Client: The target is a bacterial DUF4143 domain-containing protein: MNPKKVYCVDNGVVFVTSPSFTRDEGRRLENMVFAELRRRYSEIFYYNENRKECDFIVVRNSVPQLAIQVCYALTAENRKREVDGLLDALSFFKMGHGLILTYNQHDKFSVGDKTIEALPVSEYFKD

The starting nanobody is: QVQLAESGGGLVQPGGSLRLSCSASGGYFHLFTMGWYRQAPGKQRELVASIGIGSSGNTNYADSVKGRFTISRDNVEKRVYLEMNNLKPEDTAVYYCNAEKLSSEYWGQGTQVTVSS

Structure prediction before any mutation:
């Protein structure tokens, strides 16, 4: 059984690859979330294993704290991919609660012992 | 916003135990990383323990308290606890509850813990 890969990056520029403003709504939202995370946290990783992706894993003192997908809109076409990627990351890092930050959608549900919660980026950043 | 209130401090003999409690009002409690900090007279405030979001958030402890202190949270009652065992005079401080989410941070008013013969 091969262990899942974790990218270690001191510099978030590699993961985000956002040189400037883009017209892609999803990429723009992801860049905004990354900028906010960098102001608080120094260890932010991109999770990618066997085509299962999670945009941000936040680690502090070698302890995983947050697992975050950023998704402008959850649709019938992308929901399985976004949720499966987040679940795989939660399992790998032994976390129980994962976030999907969206433009304006709310949802909350469980898969096994994991909780997946979707909420707007604006609400997450508020207070 | 979020308001935090600590309780459970007091005077205790070395080797004794205390349980601190922090109640929260407002906000989405389960989405905050919760923590306990302490400040002794003449010293800087330091992290004691923190616990991540959700019902099974990852914990982090200062080296000086590992094995003696345990942080936990109850998201239904919106409370965070610090179980402090085998207390030492060096643990004497004002203990503060902290809630943080990205760039937002909130503090309680603090509760005094004094460990003395």
């Amino acid at each position: 059984m091969n262990p899942k890969k974790v990218y270690c990056v001191d510099n978030g520029v590699v993961f985000v690859t956002s040189p400037s403003f883009t017209r892609d709504e999803g990429r723009r939202l992801e860049n905004m979330v990354f900028a906010e995370l960098r102001r608080r946290y120094s260890e932010i990783f991109y999770y990618n294993e066997n085509r299962k992706e999670c945009d941000f894993i936040v680690v502090r003192n070698s302890v995983p704290q947050l697992a975050i997908q950023v998704c402008y809109a959850l649709t019938a076409e992308n929901r399985k991919r976004e949720v499966d990627g987040l679940l795989d990351a939660l399992s790998f890092f032994k976390m129980g609660h994962g976030l999907i930050l969206t433009y304006n959608q709310h949802d909350k549900f469980s898969v096994g012992d994991k909780t997946i919660e979707a909420l707007p980026v604006s609400e997450y950043f508020k207070d | 916003q979020v308001q935090l209130a600590e309780s459970g401090g007091g005077l205790v003999q070395p080797g004794g135990s205390l349980r601190l409690s922090c109640s929260a009002s407002g906000g989405y409690f389960h989405l905050f990383t919760m923590g306990w900090y302490r400040q002794a007279p003449g010293k800087q405030r330091e992290l004691v323990a923190s616990i991540g979001i959700g019902s099974s958030g990852n914990t982090n402890y200062a080296d000086s308290v590992k094995g003696r202190f345990t942080i936990s949270r109850d998201n239904v009652e919106k409370r965070v606890y610090l179980e402090m065992n085998n207390l030492k005079p060096e643990d004497t401080a004002v203990y503060y509850c902290n809630a943080e989410k990205l760039s937002s941070e909130y503090w309680g008013q603090g509760t005094q813990v004094t460990v003395s013969s």

Consultant: All structures and binding effects here are computed predictions, not measurements.

Client: Numbering sequentially along each chain, what does the first trial, L102G+S103Q in CDR3, do?

Consultant: It gives a far better predicted binder, which becomes the template for further swaps. L102 lay against target L37, Y124 and F125; glycine gives up that packing, and its backbone hydrogen bond moves from target R40 to Y124. Q103 hydrogen-bonds to target E36 and R39, which serine only grazed. Either swap could be responsible.

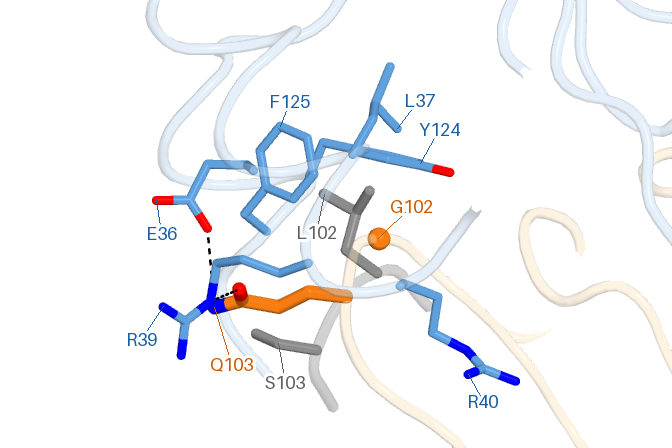
L102G+S103Q near target E36, R39 and Y124, with old side chains gray, new ones orange and target residues blue. Throughout, dashed lines are the polar contacts of just the one model drawn; the text goes by what most predictions agree on, which may be fewer bonds.

Client: What about I53V+Y106L, in CDR2 and CDR3?

Consultant: That ranks far lower. The shorter valine still touches target L66 and H97 but misses L99, while position 106 loses a faint contact with target D127. Their effects cannot be separated.

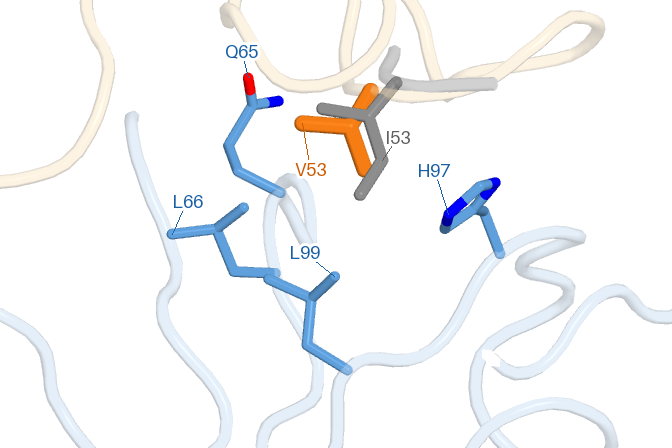
I53V beside target L66, H97 and L99.

Client: And I53T+E100Y, in the same loops?

Consultant: It is a much poorer predicted binder, with no reliable binding arrangement. Threonine puts a polar group where isoleucine met the target's leucines. Tyrosine removes the charge behind E100's salt bridges to target R40 and R60, and adds bulk. Either might be at fault.

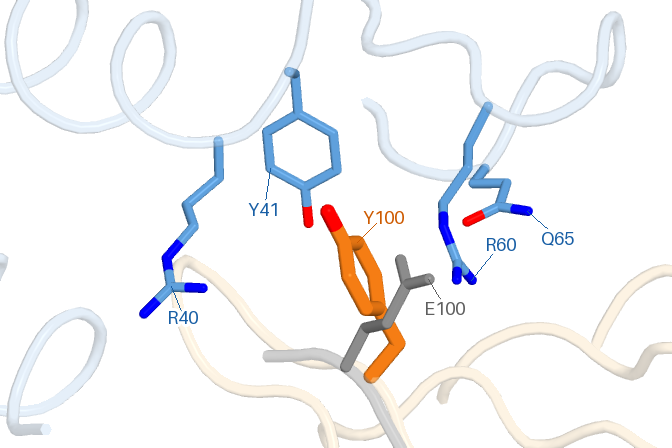
E100Y near target R40, Y41 and R60.

Client: How does N58D in CDR2 fare?

Consultant: It is expected to reduce affinity sharply. N58 hydrogen-bonds to the backbone of target K94, whereas aspartate just rests against target M95. The site may want the amide's hydrogen-bond donor, which aspartate lacks.

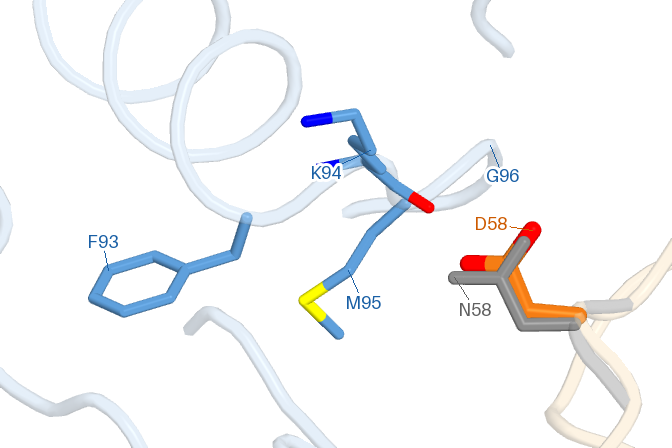
N58D beside target K94 and M95.

Client: What happens with E100G+G102S in CDR3?

Consultant: It ranks far below the template and cannot be placed confidently. E100's salt bridges become impossible, and serine may restrict the backbone that bonded to target Y124. This trial alone cannot say which matters.

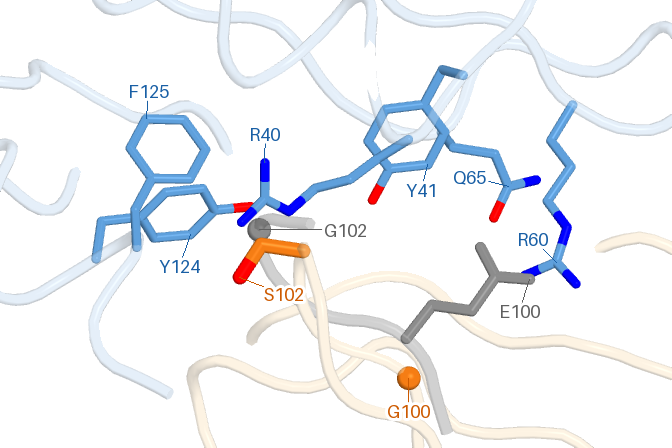
E100G+G102S near target R40, R60 and Y124.

Client: And K101S+G102F, in that same stretch?

Consultant: Predicted binding is much poorer, again without a dependable pose. K101 lay along target Y124 and bonded to the backbones of target E123 and Y124. Serine probably lacks the reach, and phenylalanine may crowd the loop.

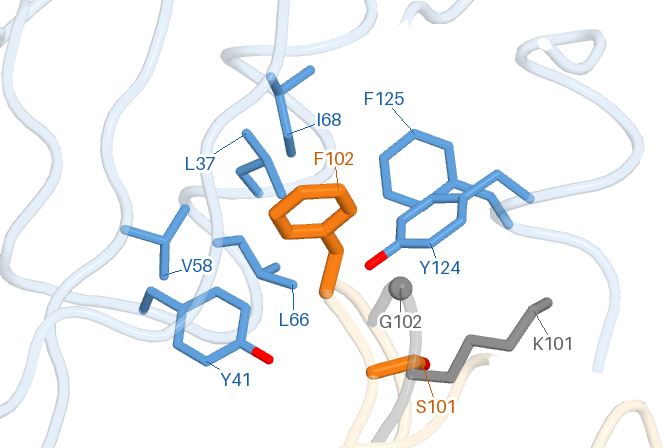
K101S+G102F laid onto the template's pose, near target Y41, Y124 and F125.

Client: What does I53G do alone?

Consultant: It ranks far lower, and its placement is uncertain. Glycine removes the side chain that sat against target L66, H97 and L99, suggesting that this hydrophobic contact anchors CDR2.

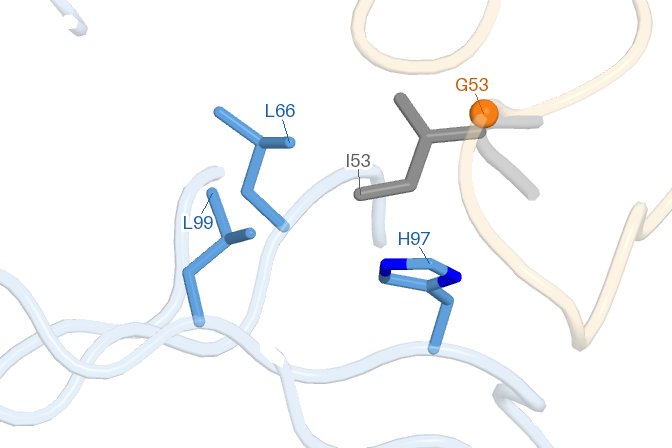
I53G laid onto the template's pose, beside target L66, H97 and L99.

Client: How about Q103S+S104K in CDR3?

Consultant: That is expected to enhance affinity, and it becomes the template. The restored serine keeps a hydrogen bond to target E36 and rests on R39. K104 reaches along target D127 and bonds to its backbone, where S104 hardly made contact. Binder L31 also meets target E117. Lysine's length may help, though neither swap is isolated.

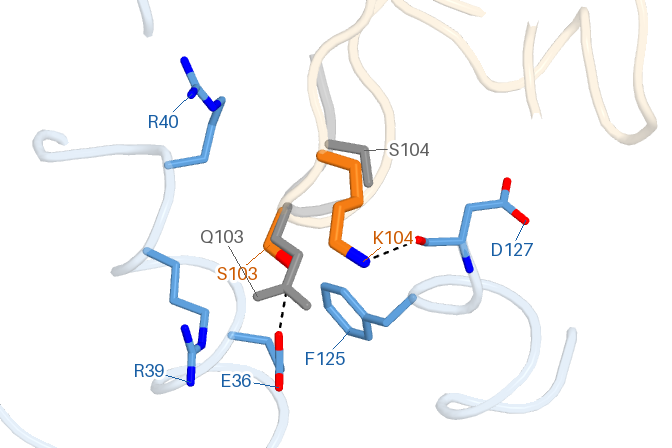
Q103S+S104K near target E36, R39 and D127.

Client: And Y28N+K104D, in CDR1 and CDR3?

Consultant: The pair ranks lower. Asparagine loses Y28's packing on target L119 and its hydrogen bond to target E123. D104 still touches target D127 but loses the backbone bond and brings two acids together. Binder L31 and T33 also lose contacts.

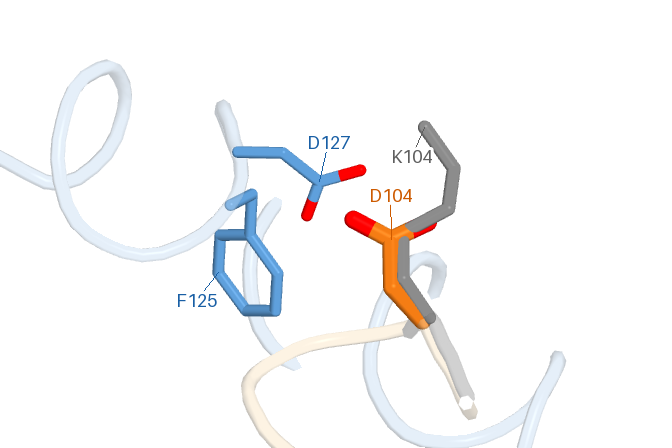
K104D beside target F125 and D127.

Client: What does G102I do?

Consultant: It makes a far poorer predicted binder. Glycine only skims the target in this template, while isoleucine packs against target Y124 and F125 and makes a backbone bond to R40. However, binder K101 loses its bond to target E123, and binder S103 its packing on target R39. Bulk here may displace its neighbours.

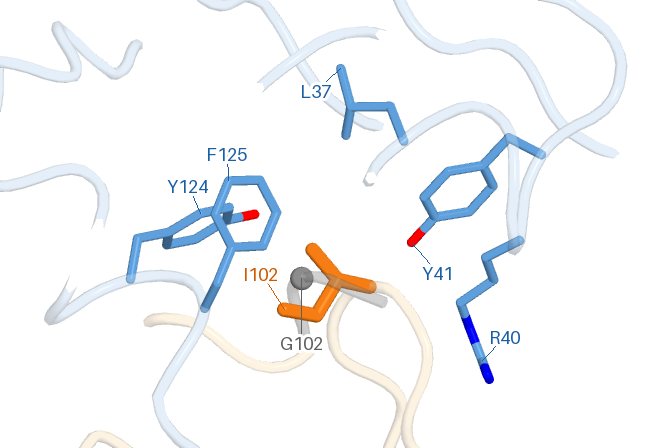
G102I among target R40, Y124 and F125.

Client: And S103L, next door?

Consultant: Expected affinity falls. Leucine touches target E36 and R39 but cannot replace serine's hydrogen bond to E36, and binder K101 loses its bond to target E123. This charged patch seems to prefer a polar partner.

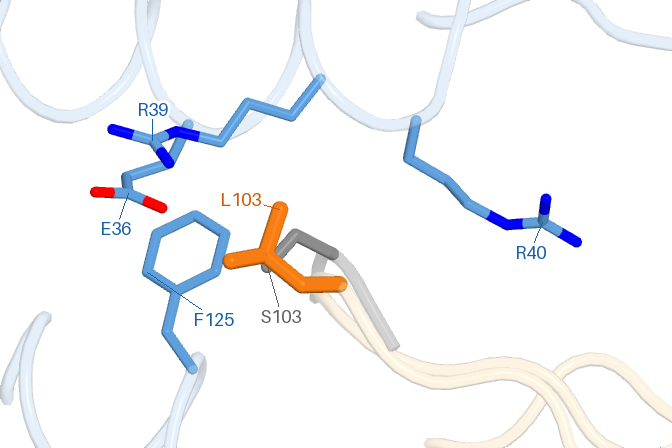
S103L beside target E36 and R39.

Client: What about L31Y+S103Y, in CDR1 and CDR3?

Consultant: It ranks much lower. Y31 keeps leucine's contacts with target E117 and L119, adding a hydrogen bond to E117 and contact with Y124. Y103 leaves target E36 and R39 for R40 and Y41. Meanwhile, binder Y28 and H30 lose their hydrogen bonds, so the larger rings may gain contacts at the expense of more useful ones.

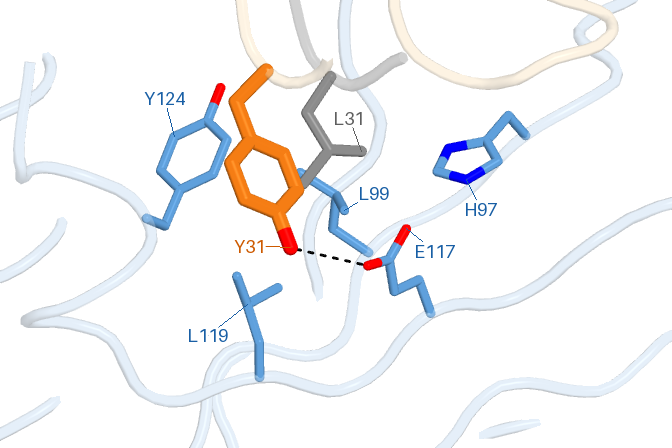
L31Y near target E117, L119 and Y124.

Client: How does H30K in CDR1 do?

Consultant: A large drop in affinity is predicted. Histidine's hydrogen bond to target E117 becomes a salt bridge, but lysine also approaches the positive target K108. Binder Y28 leaves target L119 and E123 as well. Repulsion and rearrangement plausibly outweigh the new pairing.

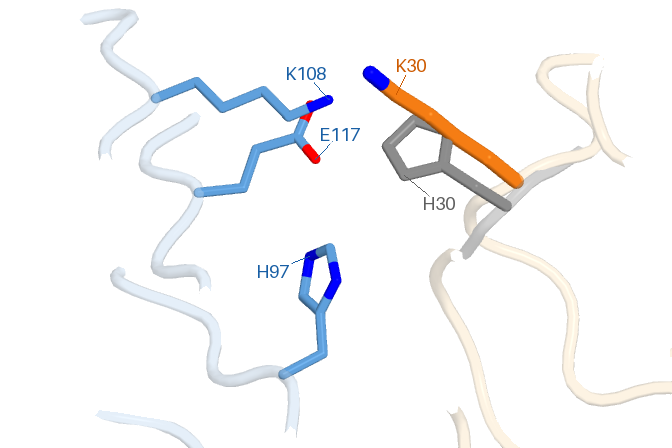
H30K near target K108 and E117.

Client: And E100G by itself?

Consultant: It is a better predicted binder and becomes the template. Glutamate's salt bridge to target R60 and hydrogen bond to Y41 disappear, but the backbone of binder G102 now bonds to both. Binder L31 and F32 gain contacts with target Y124 and D127 respectively, while a few others lapse. Flexibility may let CDR3 settle differently. In hindsight, this casts suspicion on G102S in the earlier pair, although the template differed.

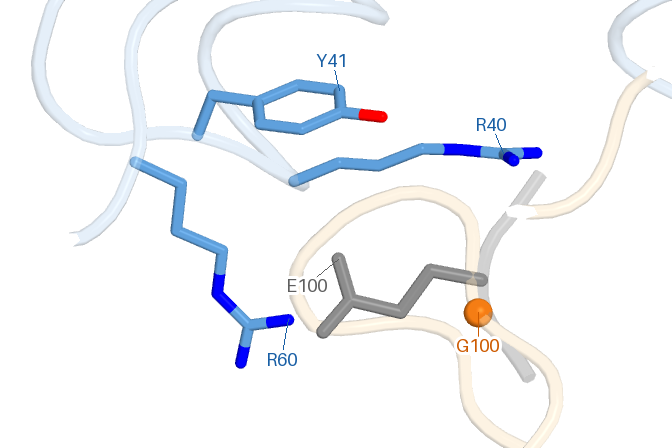
E100G near target R40, Y41 and R60.

Client: What follows from Y28P+K104S?

Consultant: It ranks far lower, with no trustworthy pose. Proline lacks the aromatic ring and hydroxyl that served target L119 and E123. Serine replaces a lysine that now leans on target R40 despite their like charges. The swaps' individual costs are unknown.

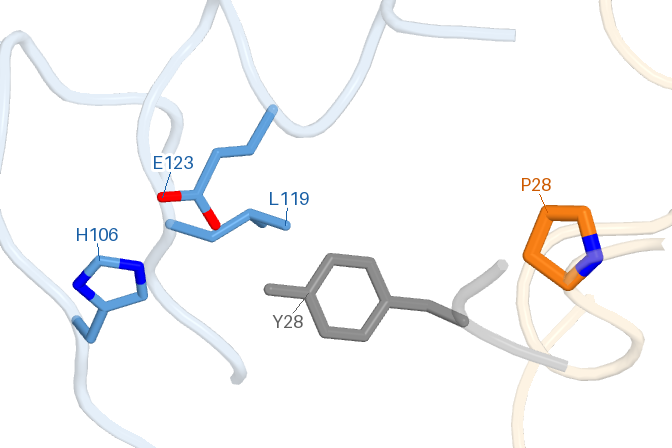
Y28P beside target L119 and E123.

Client: And G54E+Y106D, in CDR2 and CDR3?

Consultant: That is expected to reduce affinity greatly. G54 only brushed target H97, whereas glutamate contacts target M95 and bonds to the G96 backbone. But D106 loses tyrosine's bond to the target D127 backbone, and binder N58 loses its bond to target K94. The gains apparently do not compensate.

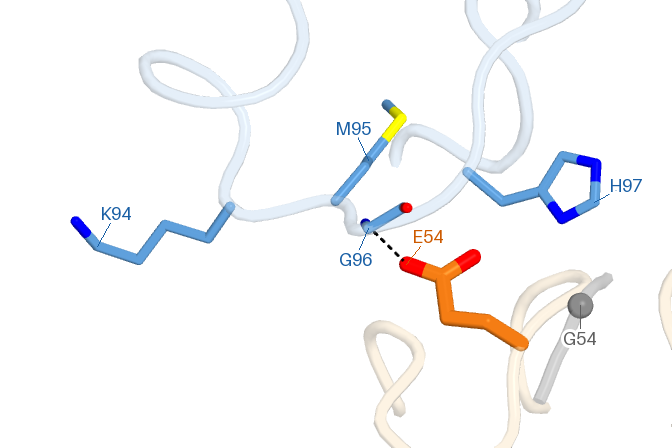
G54E near target M95, G96 and H97.

Client: What about G102L+Y106R in CDR3?

Consultant: The result is a much poorer predicted binder that cannot be positioned reliably. Leucine may disturb G102's backbone bonds to target Y41 and R60, and arginine may not reproduce Y106's bond to target D127.

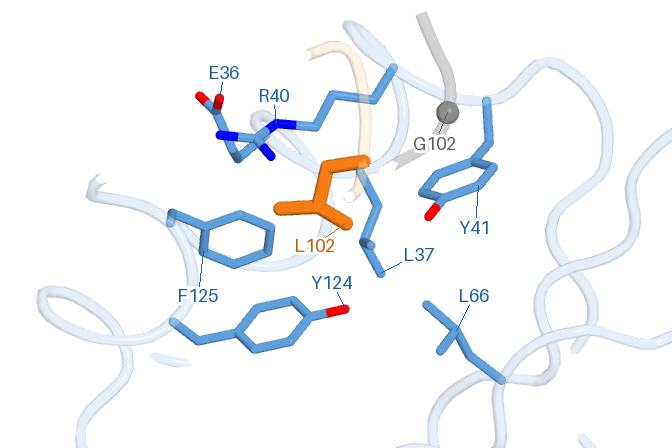
G102L laid onto the template's pose, near target R40, Y41 and Y124.

Client: And T33P+I53N, in CDR1 and CDR2?

Consultant: It ranks far below the template. P33 meets target Y41, Q65 and L66, where threonine scarcely reached Q65. N53 keeps contact with target L66 and gains a backbone bond to Q65, but loses H97. The binder shifts, and its K101 and F32 lose target Y124 and D127 respectively, which may explain the drop.

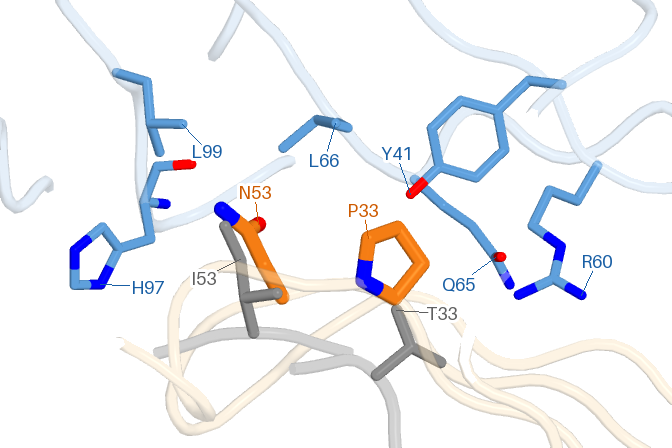
T33P+I53N near target Y41, Q65, L66 and H97.

Client: Which design is best overall?

Consultant: The one carrying E100G+L102G+S104K, which ranks far higher than the start and has a confidently predicted interface: QVQLAESGGGLVQPGGSLRLSCSASGGYFHLFTMGWYRQAPGKQRELVASIGIGSSGNTNYADSVKGRFTISRDNVEKRVYLEMNNLKPEDTAVYYCNAGKGSKEYWGQGTQVTVSS

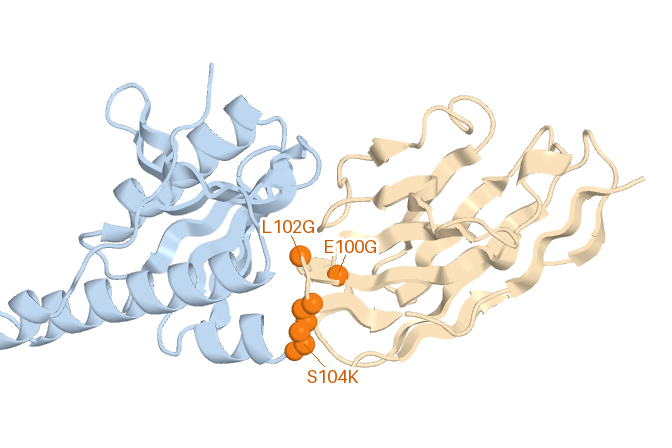
The final complex, with the target pale blue, the binder pale orange and the changed positions, E100G+L102G+S104K, as orange spheres.

Client: What does this target want from a binder?

Consultant: The predictions favor a CDR3 that lies close and bonds through its backbone, with glycines at 100 and 102, the latter meeting target Y41 and R60. Around them, the long K101 reaches target Y124 and D127, the small polar S103 meets target R39 and R40, and Y106 bonds to target D127. The case for K104 is less certain, since it never changes alone.

Elsewhere, they favor hydrophobic I53 against target L66 and H97, an amide at 58 for the target K94 backbone, aromatic Y28 and aliphatic L31 over target L119, and H30 bonding to target E117.

They disfavor bulk at binder 102, large hydrophobic or aromatic groups at 103, trimming 53, an acid at 58 and lysine at 30. Added contacts tend not to improve predicted binding when they displace these interactions.